The target was adenylate kinase from Bacteria candidate phyla.

Target sequence: MNSKIKPDIIIYGGPGSGKSTQAELLVKKLHAEHMNMGELLRDAVSRKRAGWQDVKKYMDKGGLVPERITSQLVHNFVAKAPKHRQIVFDGYPRRLLQIKLLRKVQDKFKRQAIMVLVDLPNKVAKERLISRAKIEGRLDDANPKTVVARIKVFQERAKEVTGYYRQQKSLIKINGDQLVEKVARDIWEMVSAL

Starting binder: MKVEGIKSVKELKEFLKKHPLSKAKDKKIYVFLNEDGNEVDVLLFEYEGEYYALLIGDFDEYLALFILSKEEFEELVKIAKEKAKKQ

Co-folded model of the target and the binder:
């Protein structure tokens, strides 16, 4: 008997897209394992997991976590996930190099994934970033020259990232310029049909 | 916010010289690969008559913004373009 194994889900989106909120909602609907990259890093430090000193050093300095450490944390998360339970990846991968590393992990543990892109027009993303920065007091985020540049960089990265999943016929695009509940329903409609 | 160890335009220049360019996009976005396997997007641009370098990390993290003299900007662009030719 062939039983169909449902794919893992990568929630992807640019600044201001609301992708993390959607990831949380989807995790509940699927009863999935939630791989939130930020939480994975914080947990590594808190519980003194392998590589935690390097993670703390870079997080304290406001820098980057070395790719070898990030990929090791992802590997360990996937290794521990129940085989029959889907994983929702949130915040990783975000670059082509990270996709290649994730593929090795997926191949090892016989998992596949599709990407759900929460798509947002640049103008809407700009408005949301400026509004959020005013509320949170992050002046650099509110500066128009940095906001526009950050959106441009995301769009260039997204060409490669979403292009990979599109070529694999594993990309679902969702209109993110809607109420949170409508975006969540659209995601669920597409994901539950898989 | 800063890339580890990059606190000045001098250090930014040394970073660009030291690290390989992974790719160049839109002739204004240069992606460098640091020794830890991370990609750093370096945007070299002009806005309202001033020159900037903006560094962005993996998770849409704003790492650093440098305000440049015209001379500093031209030098950084030259380094990035020379690295792109060796690609």
């Amino acid at each position: 008997m062939n039983s169909k194994i449902k794919p893992d889900i990568i929630i992807y989106g640019g600044p201001g897209s609301g992708k993390s909120t959607q990831a949380e909602l989807l995790v509940k609907k699927l009863h999935a394992e939630h791989m939130n990259m930020g939480e994975l890093l914080r947990d590594a430090v808190s519980r003194k997991r392998a590589g935690w000193q390097d993670v703390k050093k870079y997080m304290d300095k406001g820098g980057l976590v070395p790719e070898r450490i990030t990929s090791q944390l992802v590997h360990n998360f996937v290794a521990k996930a129940p085989k029959h339970r889907q994983i929702v990846f949130d915040g990783y991968p975000r670059r082509l190099l990270q996709i290649k590393l994730l593929r090795k992990v997926q191949d090892k543990f016989k998992r596949q994934a599709i990407m759900v892109l929460v798509d947002l027009p640049n103008k809407v993303a700009k408005e949301r970033l400026i509004s959020r920065a005013k509320i949170e007091g992050r002046l650099d985020d509110a500066n128009p020259k940095t906001v526009v540049a950050r959106i441009k960089v995301f769009q260039e990265r997204a060409k490669e990232v979403t292009g990979y999943y599109r070529q694999q016929k594993s990309l679902i695009k969702i209109n993110g310029d809607q109420l949170v509940e409508k975006v969540a329903r659209d995601i669920w409609e597409m994901v539950s049909a898989l | 916010m800063k890339v580890e160890g990059i606190k000045s335009v001098k250090e930014l220049k040394e970073f660009l010289k030291k690290h390989p360019l992974s790719k160049a996009k839109d002739k204004k976005i240069y992606v460098f690969l640091n020794e830890d396997g991370n990609e750093v997007d370096v945007l070299l641009f002009e806005y309202e008559g001033e020159y900037y370098a903006l560094l962005i990390g993996d998770f849409d993290e704003y790492l650093a913004l440098f305000i440049l003299s015209k001379e500093e900007f031209e030098e950084l662009v030259k380094i990035a373009k020379e690295k792109a030719k060796k690609q």

All structures and binding outcomes here were computed, and none was measured.

## Mutant 1: four strand positions

The binder's K25 formed a salt bridge with target E160, I29 lay against target V153 and E156, and F45 and L54 grazed the target helix around K145 and A149. With K25->L, I29->F, F45->Y and L54->F in place, the mutant was predicted to outbind the starting design, and it became the baseline.

Y45 hydrogen-bonded to the backbone of target K145, and F54 covered target T146, A149 and R150. F29 kept its predecessor's partners, while L25 lost the salt bridge. Fuller coverage of the helix probably helped, although no swap was isolated.

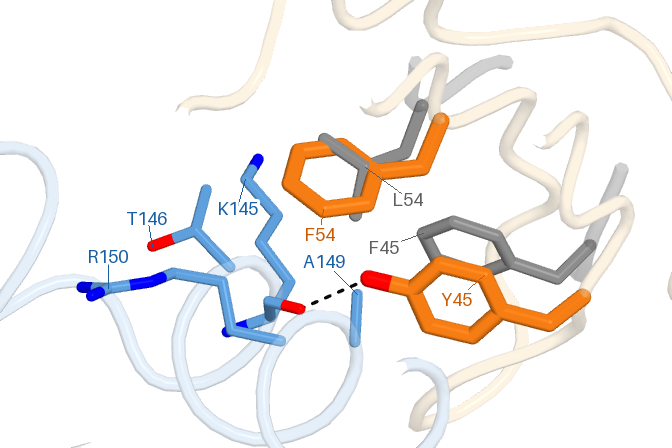
L54->F and F45->Y by target K145, T146, A149 and R150, with old side chains gray, new ones orange and target residues blue. Dashes in these pictures mark polar contacts in a single prediction; the description keeps to bonds found in a majority of the models.

## Mutant 2: positions 4 and 40

Binder E4, in a loop, brushed target K61, and V40, on strand 3, brushed target L64. Compared with the baseline, the mutant carrying E4->P and V40->T showed a large loss of predicted affinity.

No reliable bound structure emerged. Such faint contacts did not explain the loss, though proline may have strained the loop.

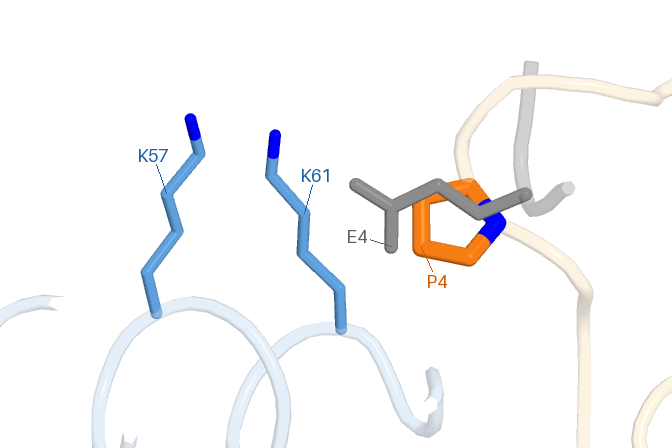
E4->P near target K57 and K61.

## Mutant 3: two glutamates

The swaps D41->E and Y47->E changed the binder's strand 3, where D41 paired with target R95 and R157, and Y47 rested on target P144 and K145. What followed for modelled binding was severe impairment.

The mutant could not be placed with confidence. Glutamate's extra carbon may have misplaced the charge at position 41, or the missing ring at 47 may have mattered.

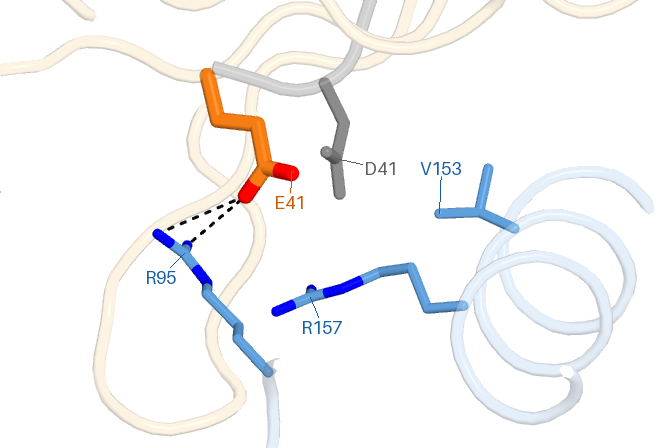
D41->E near target R95, V153 and R157.

## Mutant 4: positions 54 and 61

Binder F54, on strand 4, covered target T146, A149 and R150, while the loop residue E61 had no lasting partner. With F54->R and E61->V in place, the mutant was predicted to fall far short of the baseline.

Its binding position was uncertain. Replacing a hydrophobic ring with a positive charge beside target R150 was a plausible cause.

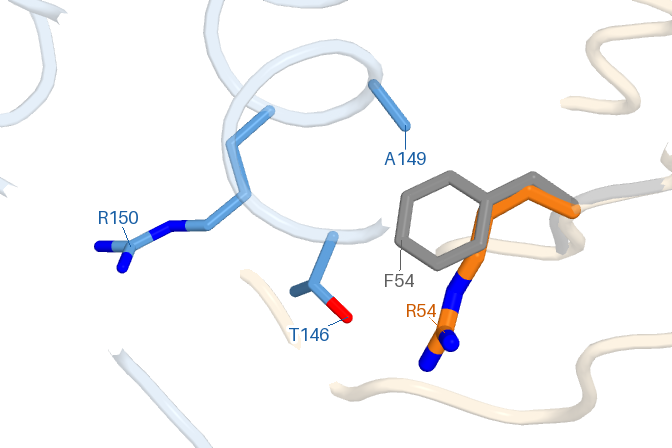
F54->R beside target T146, A149 and R150.

## Mutant 5: across the sheet

Binder F29, L43 and F54 lined the target helix from T146 to E156, and N38 hydrogen-bonded to the backbone of target V65 and E67. Against the baseline, the mutant carrying F29->H, N38->I, L43->Y and F54->L showed a steep drop in computed affinity.

No trustworthy complex was obtained. Isoleucine's side chain could not supply asparagine's hydrogen bonds, but altered packing along the helix may also have contributed.

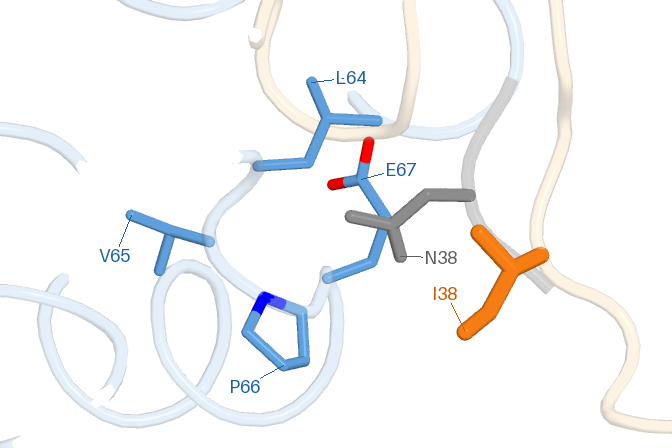
N38->I, laid onto the baseline's pose, near target L64, V65, P66 and E67.

## Mutant 6: positions 25 and 59

The swaps L25->Y and F59->D replaced a strand 1 leucine that grazed target E156 and E160, and a loop phenylalanine that leaned on target R94. The predicted result was stronger binding, and this mutant became the baseline.

Y25 lay against target E160 and hydrogen-bonded to it, whereas D59 scarcely reached target R94. Its neighbour D58 gained a backbone hydrogen bond to that arginine. Either new bond could have helped.

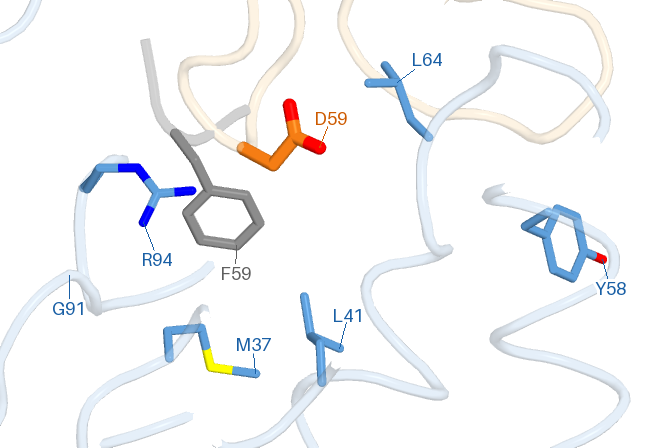
F59->D among target residues including M37, Y58, L64 and R94.

## Mutant 7: positions 36, 41, 45 and 56

Binder D36 brushed target Y58, D41 bridged target R95 and R157, Y45 bonded to the backbone of target K145, and I56 touched target V153. With D36->F, D41->Q, Y45->N and I56->M in place, the mutant was expected to bind far more weakly than the baseline.

Its placement was unresolved. Neutral glutamine could not preserve the salt bridges, and asparagine was probably too short to stand in for tyrosine.

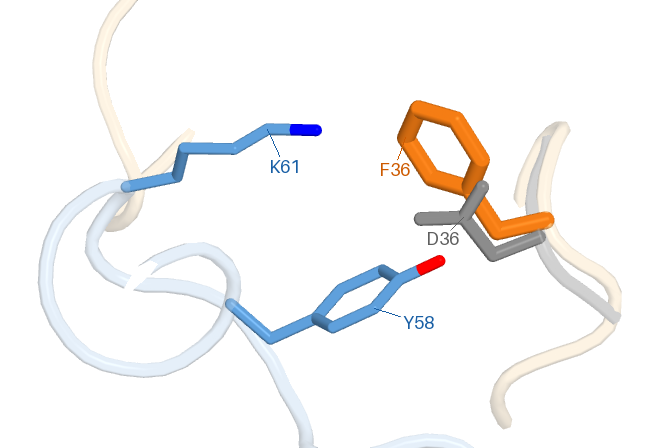
D36->F, laid onto the baseline's pose, near target Y58 and K61.

## Mutant 8: positions 2, 41, 47 and 56

Binder K2 grazed target G62, D41 held the two target arginines, Y47 covered target P144, K145 and V148, and I56 met target V153. Relative to the baseline, the mutant carrying K2->R, D41->L, Y47->A and I56->V showed much lower predicted affinity.

No dependable pose was found. As in mutant 3, both D41 and Y47 were gone, which cast suspicion on them without separating their effects.

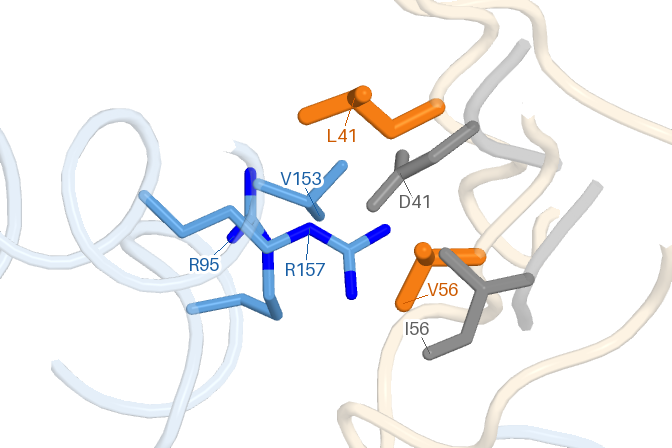
D41->L and I56->V near target R95, V153 and R157.

## Mutant 9: positions 2 and 57

The swaps K2->G and G57->A altered two binder loops, where K2 skimmed target G62 and the backbone of G57 hydrogen-bonded to target R95. What followed in the prediction was greatly weakened binding.

G2 still skimmed the same residue, and A57 touched target L64. Binder D58 and D59 gained salt bridges with target R94, but D58 lost its backbone bond to it. The loop may have needed a conformation that glycine adopts more easily than alanine.

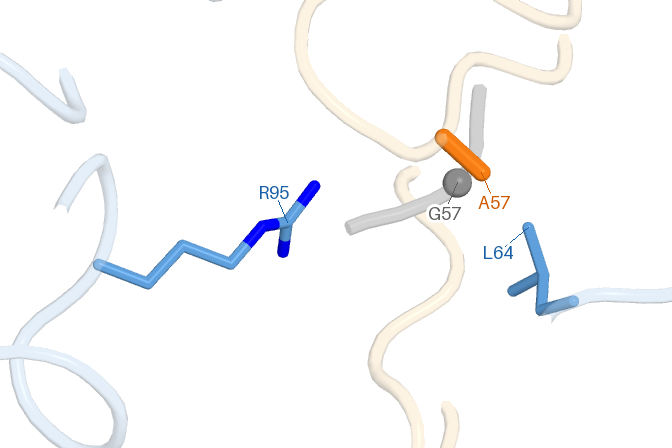
G57->A near target L64 and R95.

## Mutant 10: two tyrosines

Binder Y25 hydrogen-bonded to target E160, and Y52, on strand 4, lay against target K145. With Y25->R and Y52->H in place, modelled binding fell far below the baseline's.

The complex was too uncertain to assign contacts. Arginine could in principle have paired with target E160, so charge matching apparently did not replace what the two rings provided.

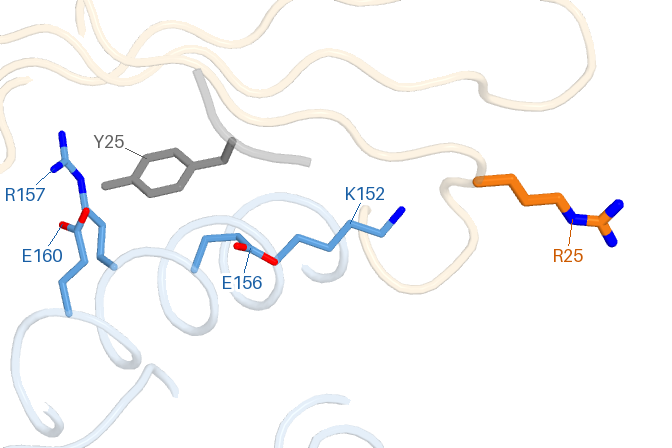
Y25->R, laid onto the baseline's pose, near target K152, E156, R157 and E160.

## Mutant 11: positions 58 and 62

The binder's loop residue D58 contacted target R94 and R95 but sat near the like charge of target E67, while binder Y62 had no stable partner. Compared with the baseline, the mutant carrying D58->P and Y62->H showed a gain in predicted affinity, and both swaps were kept.

P58 and H62 both settled against target L64, and H62 hydrogen-bonded to the backbone of target G62. Relief of charge repulsion and a new hold on this target loop were both likely contributors.

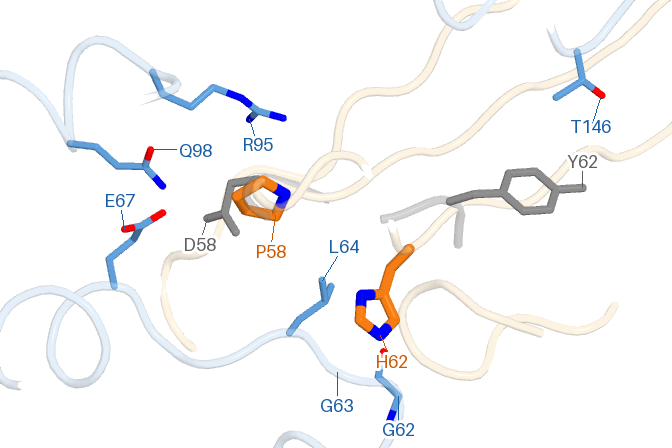
D58->P and Y62->H near target residues including G62, L64, E67 and R95.

## Mutant 12: positions 36 and 43

The swaps D36->E and L43->I replaced a loop aspartate that contacted target Y58 and P66, and a strand 3 leucine that touched target A149, K152 and V153. The consequence for computed binding was a sharp decline.

E36 kept the aspartate's contacts, but I43 no longer reached target A149, and binder H62 lost its hydrogen bond. Isoleucine, branched nearer the backbone, may have shifted the fit, though these small changes hardly explained so large a loss.

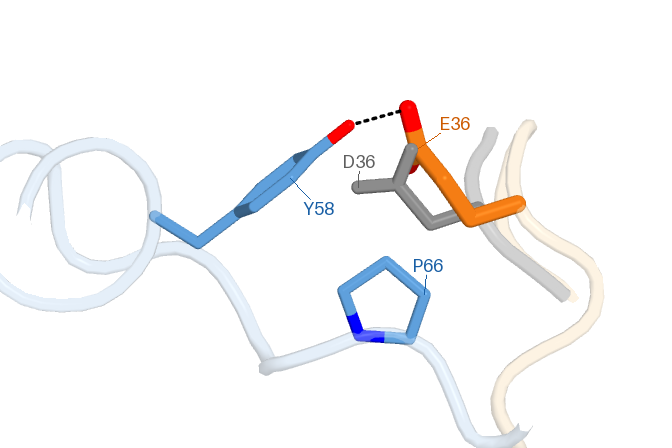
D36->E beside target Y58 and P66.

## Mutant 13: positions 25 and 62

Binder Y25 hydrogen-bonded to target E160, and H62 to the backbone of target G62. With Y25->L and H62->A in place, the mutant was predicted to underperform the baseline by a wide margin.

L25 only grazed target E156 and E160, and A62 made no consistent contact. Each swap removed both packing and a hydrogen bond, which suggested that at least one of these polar rings mattered.

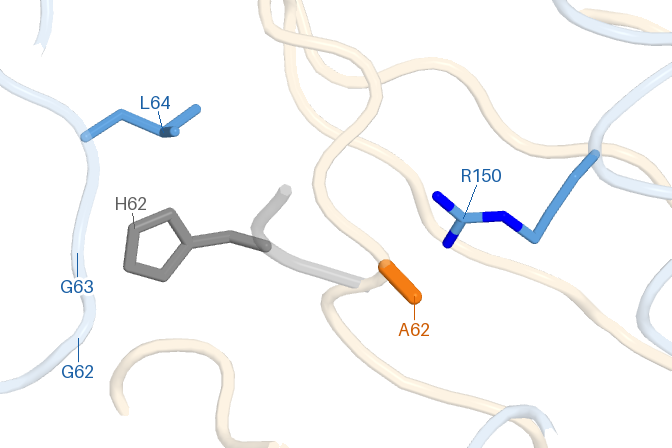
H62->A near target G62, G63, L64 and R150.

## Mutant 14: positions 25 to 27 and 45

Binder Y25 bonded to target E160, D26 had no regular partner, K27 lay against target K152, and Y45 bonded to the backbone of target K145. Against the baseline, the mutant carrying Y25->K, D26->E, K27->E and Y45->F showed a large fall in modelled affinity.

K25 formed a salt bridge with target E160, E26 stayed unengaged, and E27 nearly lost touch with target K152. F45 still packed but lacked the hydroxyl, and binder N38 lost two bonds to the target backbone. One salt bridge probably could not repay these losses.

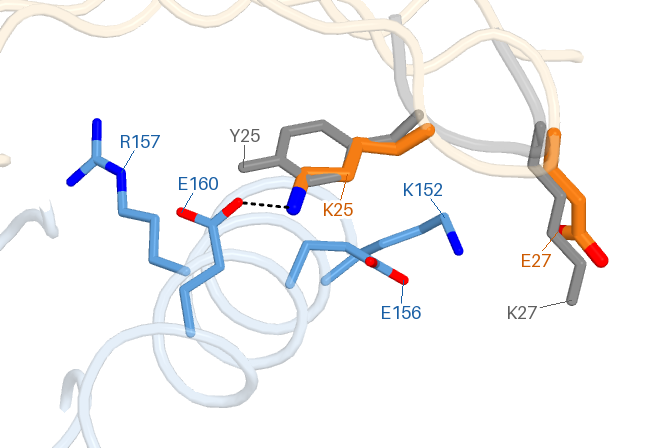
Y25->K and K27->E near target K152, E156, R157 and E160.

## Mutant 15: positions 29 and 60

The swaps F29->Y and D60->N changed a strand 2 ring resting on target V153 and E156, and a loop aspartate paired with target R94. What followed for predicted binding was impairment.

Y29 kept the ring's contacts, but N60 only brushed target R94, and binder H62 lost its hydrogen bond. Loss of the salt bridge was a likely cause, although the added hydroxyl could not be excluded.

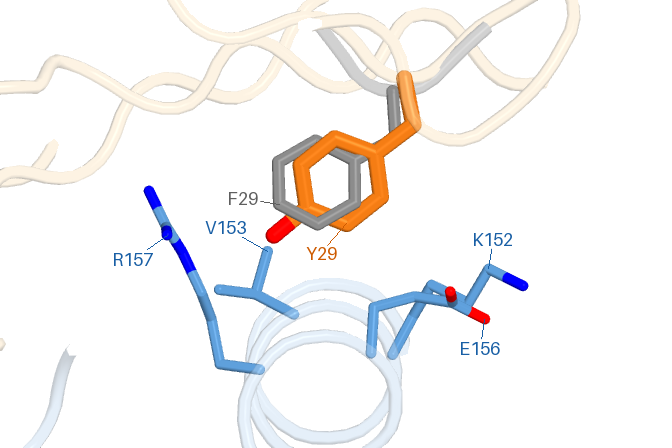
F29->Y near target K152, V153, E156 and R157.

## Mutant 16: positions 39, 41, 52 and 59

Binder E39 and D41 both paired with target R95 and R157, Y52 touched target K145, and D59 grazed target R94. With E39->Q, D41->Y, Y52->R and D59->S in place, the mutant was predicted to bind far less well than the baseline.

The binder adopted a different pose. Q39 barely reached target R157, Y41 hydrogen-bonded to target E156 and R157, R52 paired with target D140, and S59 bonded to target R94. These contacts apparently did not replace the salt bridges to the arginine pair.

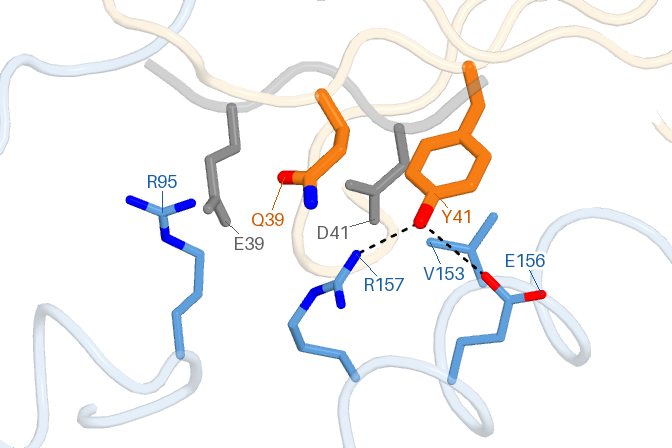
D41->Y and E39->Q near target R95, V153, E156 and R157.

## What the predictions favored

Mutant 11 was the best design, with far better predicted binding than the start. It carried K25->Y, I29->F, F45->Y, L54->F, D58->P, F59->D and Y62->H.

Final binder: MKVEGIKSVKELKEFLKKHPLSKAYDKKFYVFLNEDGNEVDVLLYEYEGEYYAFLIGPDDEHLALFILSKEEFEELVKIAKEKAKKQ

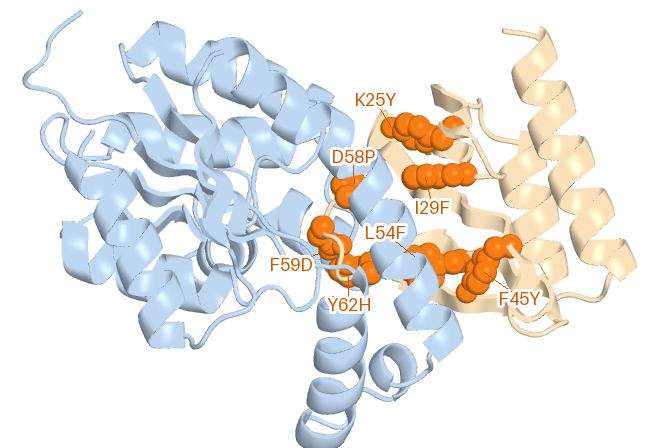
The final complex, with the target pale blue, the binder pale orange and side chains that differ from the start as orange spheres.

Because swaps always came in groups, preferences at single positions remained inferences. The predictions favored acidic binder residues facing the target's arginines: E39 and D41 for R95 and R157, and D60 for R94. Along the target helix from P144 to E156, they favored aromatic and hydrophobic cover from binder F29, L43, Y45, Y47, Y52 and F54. Binder N38, Y45 and H62 supplied hydrogen bonds to the target backbone, while Y25 and D36 bonded to target E160 and Y58, respectively. In the binder loop near target R95 and L64, glycine at 57 and uncharged proline at 58 were preferred.

The changes to avoid were replacing binder D41, even with glutamate, trading interface rings for charged or small side chains, and placing an acid close to target E67.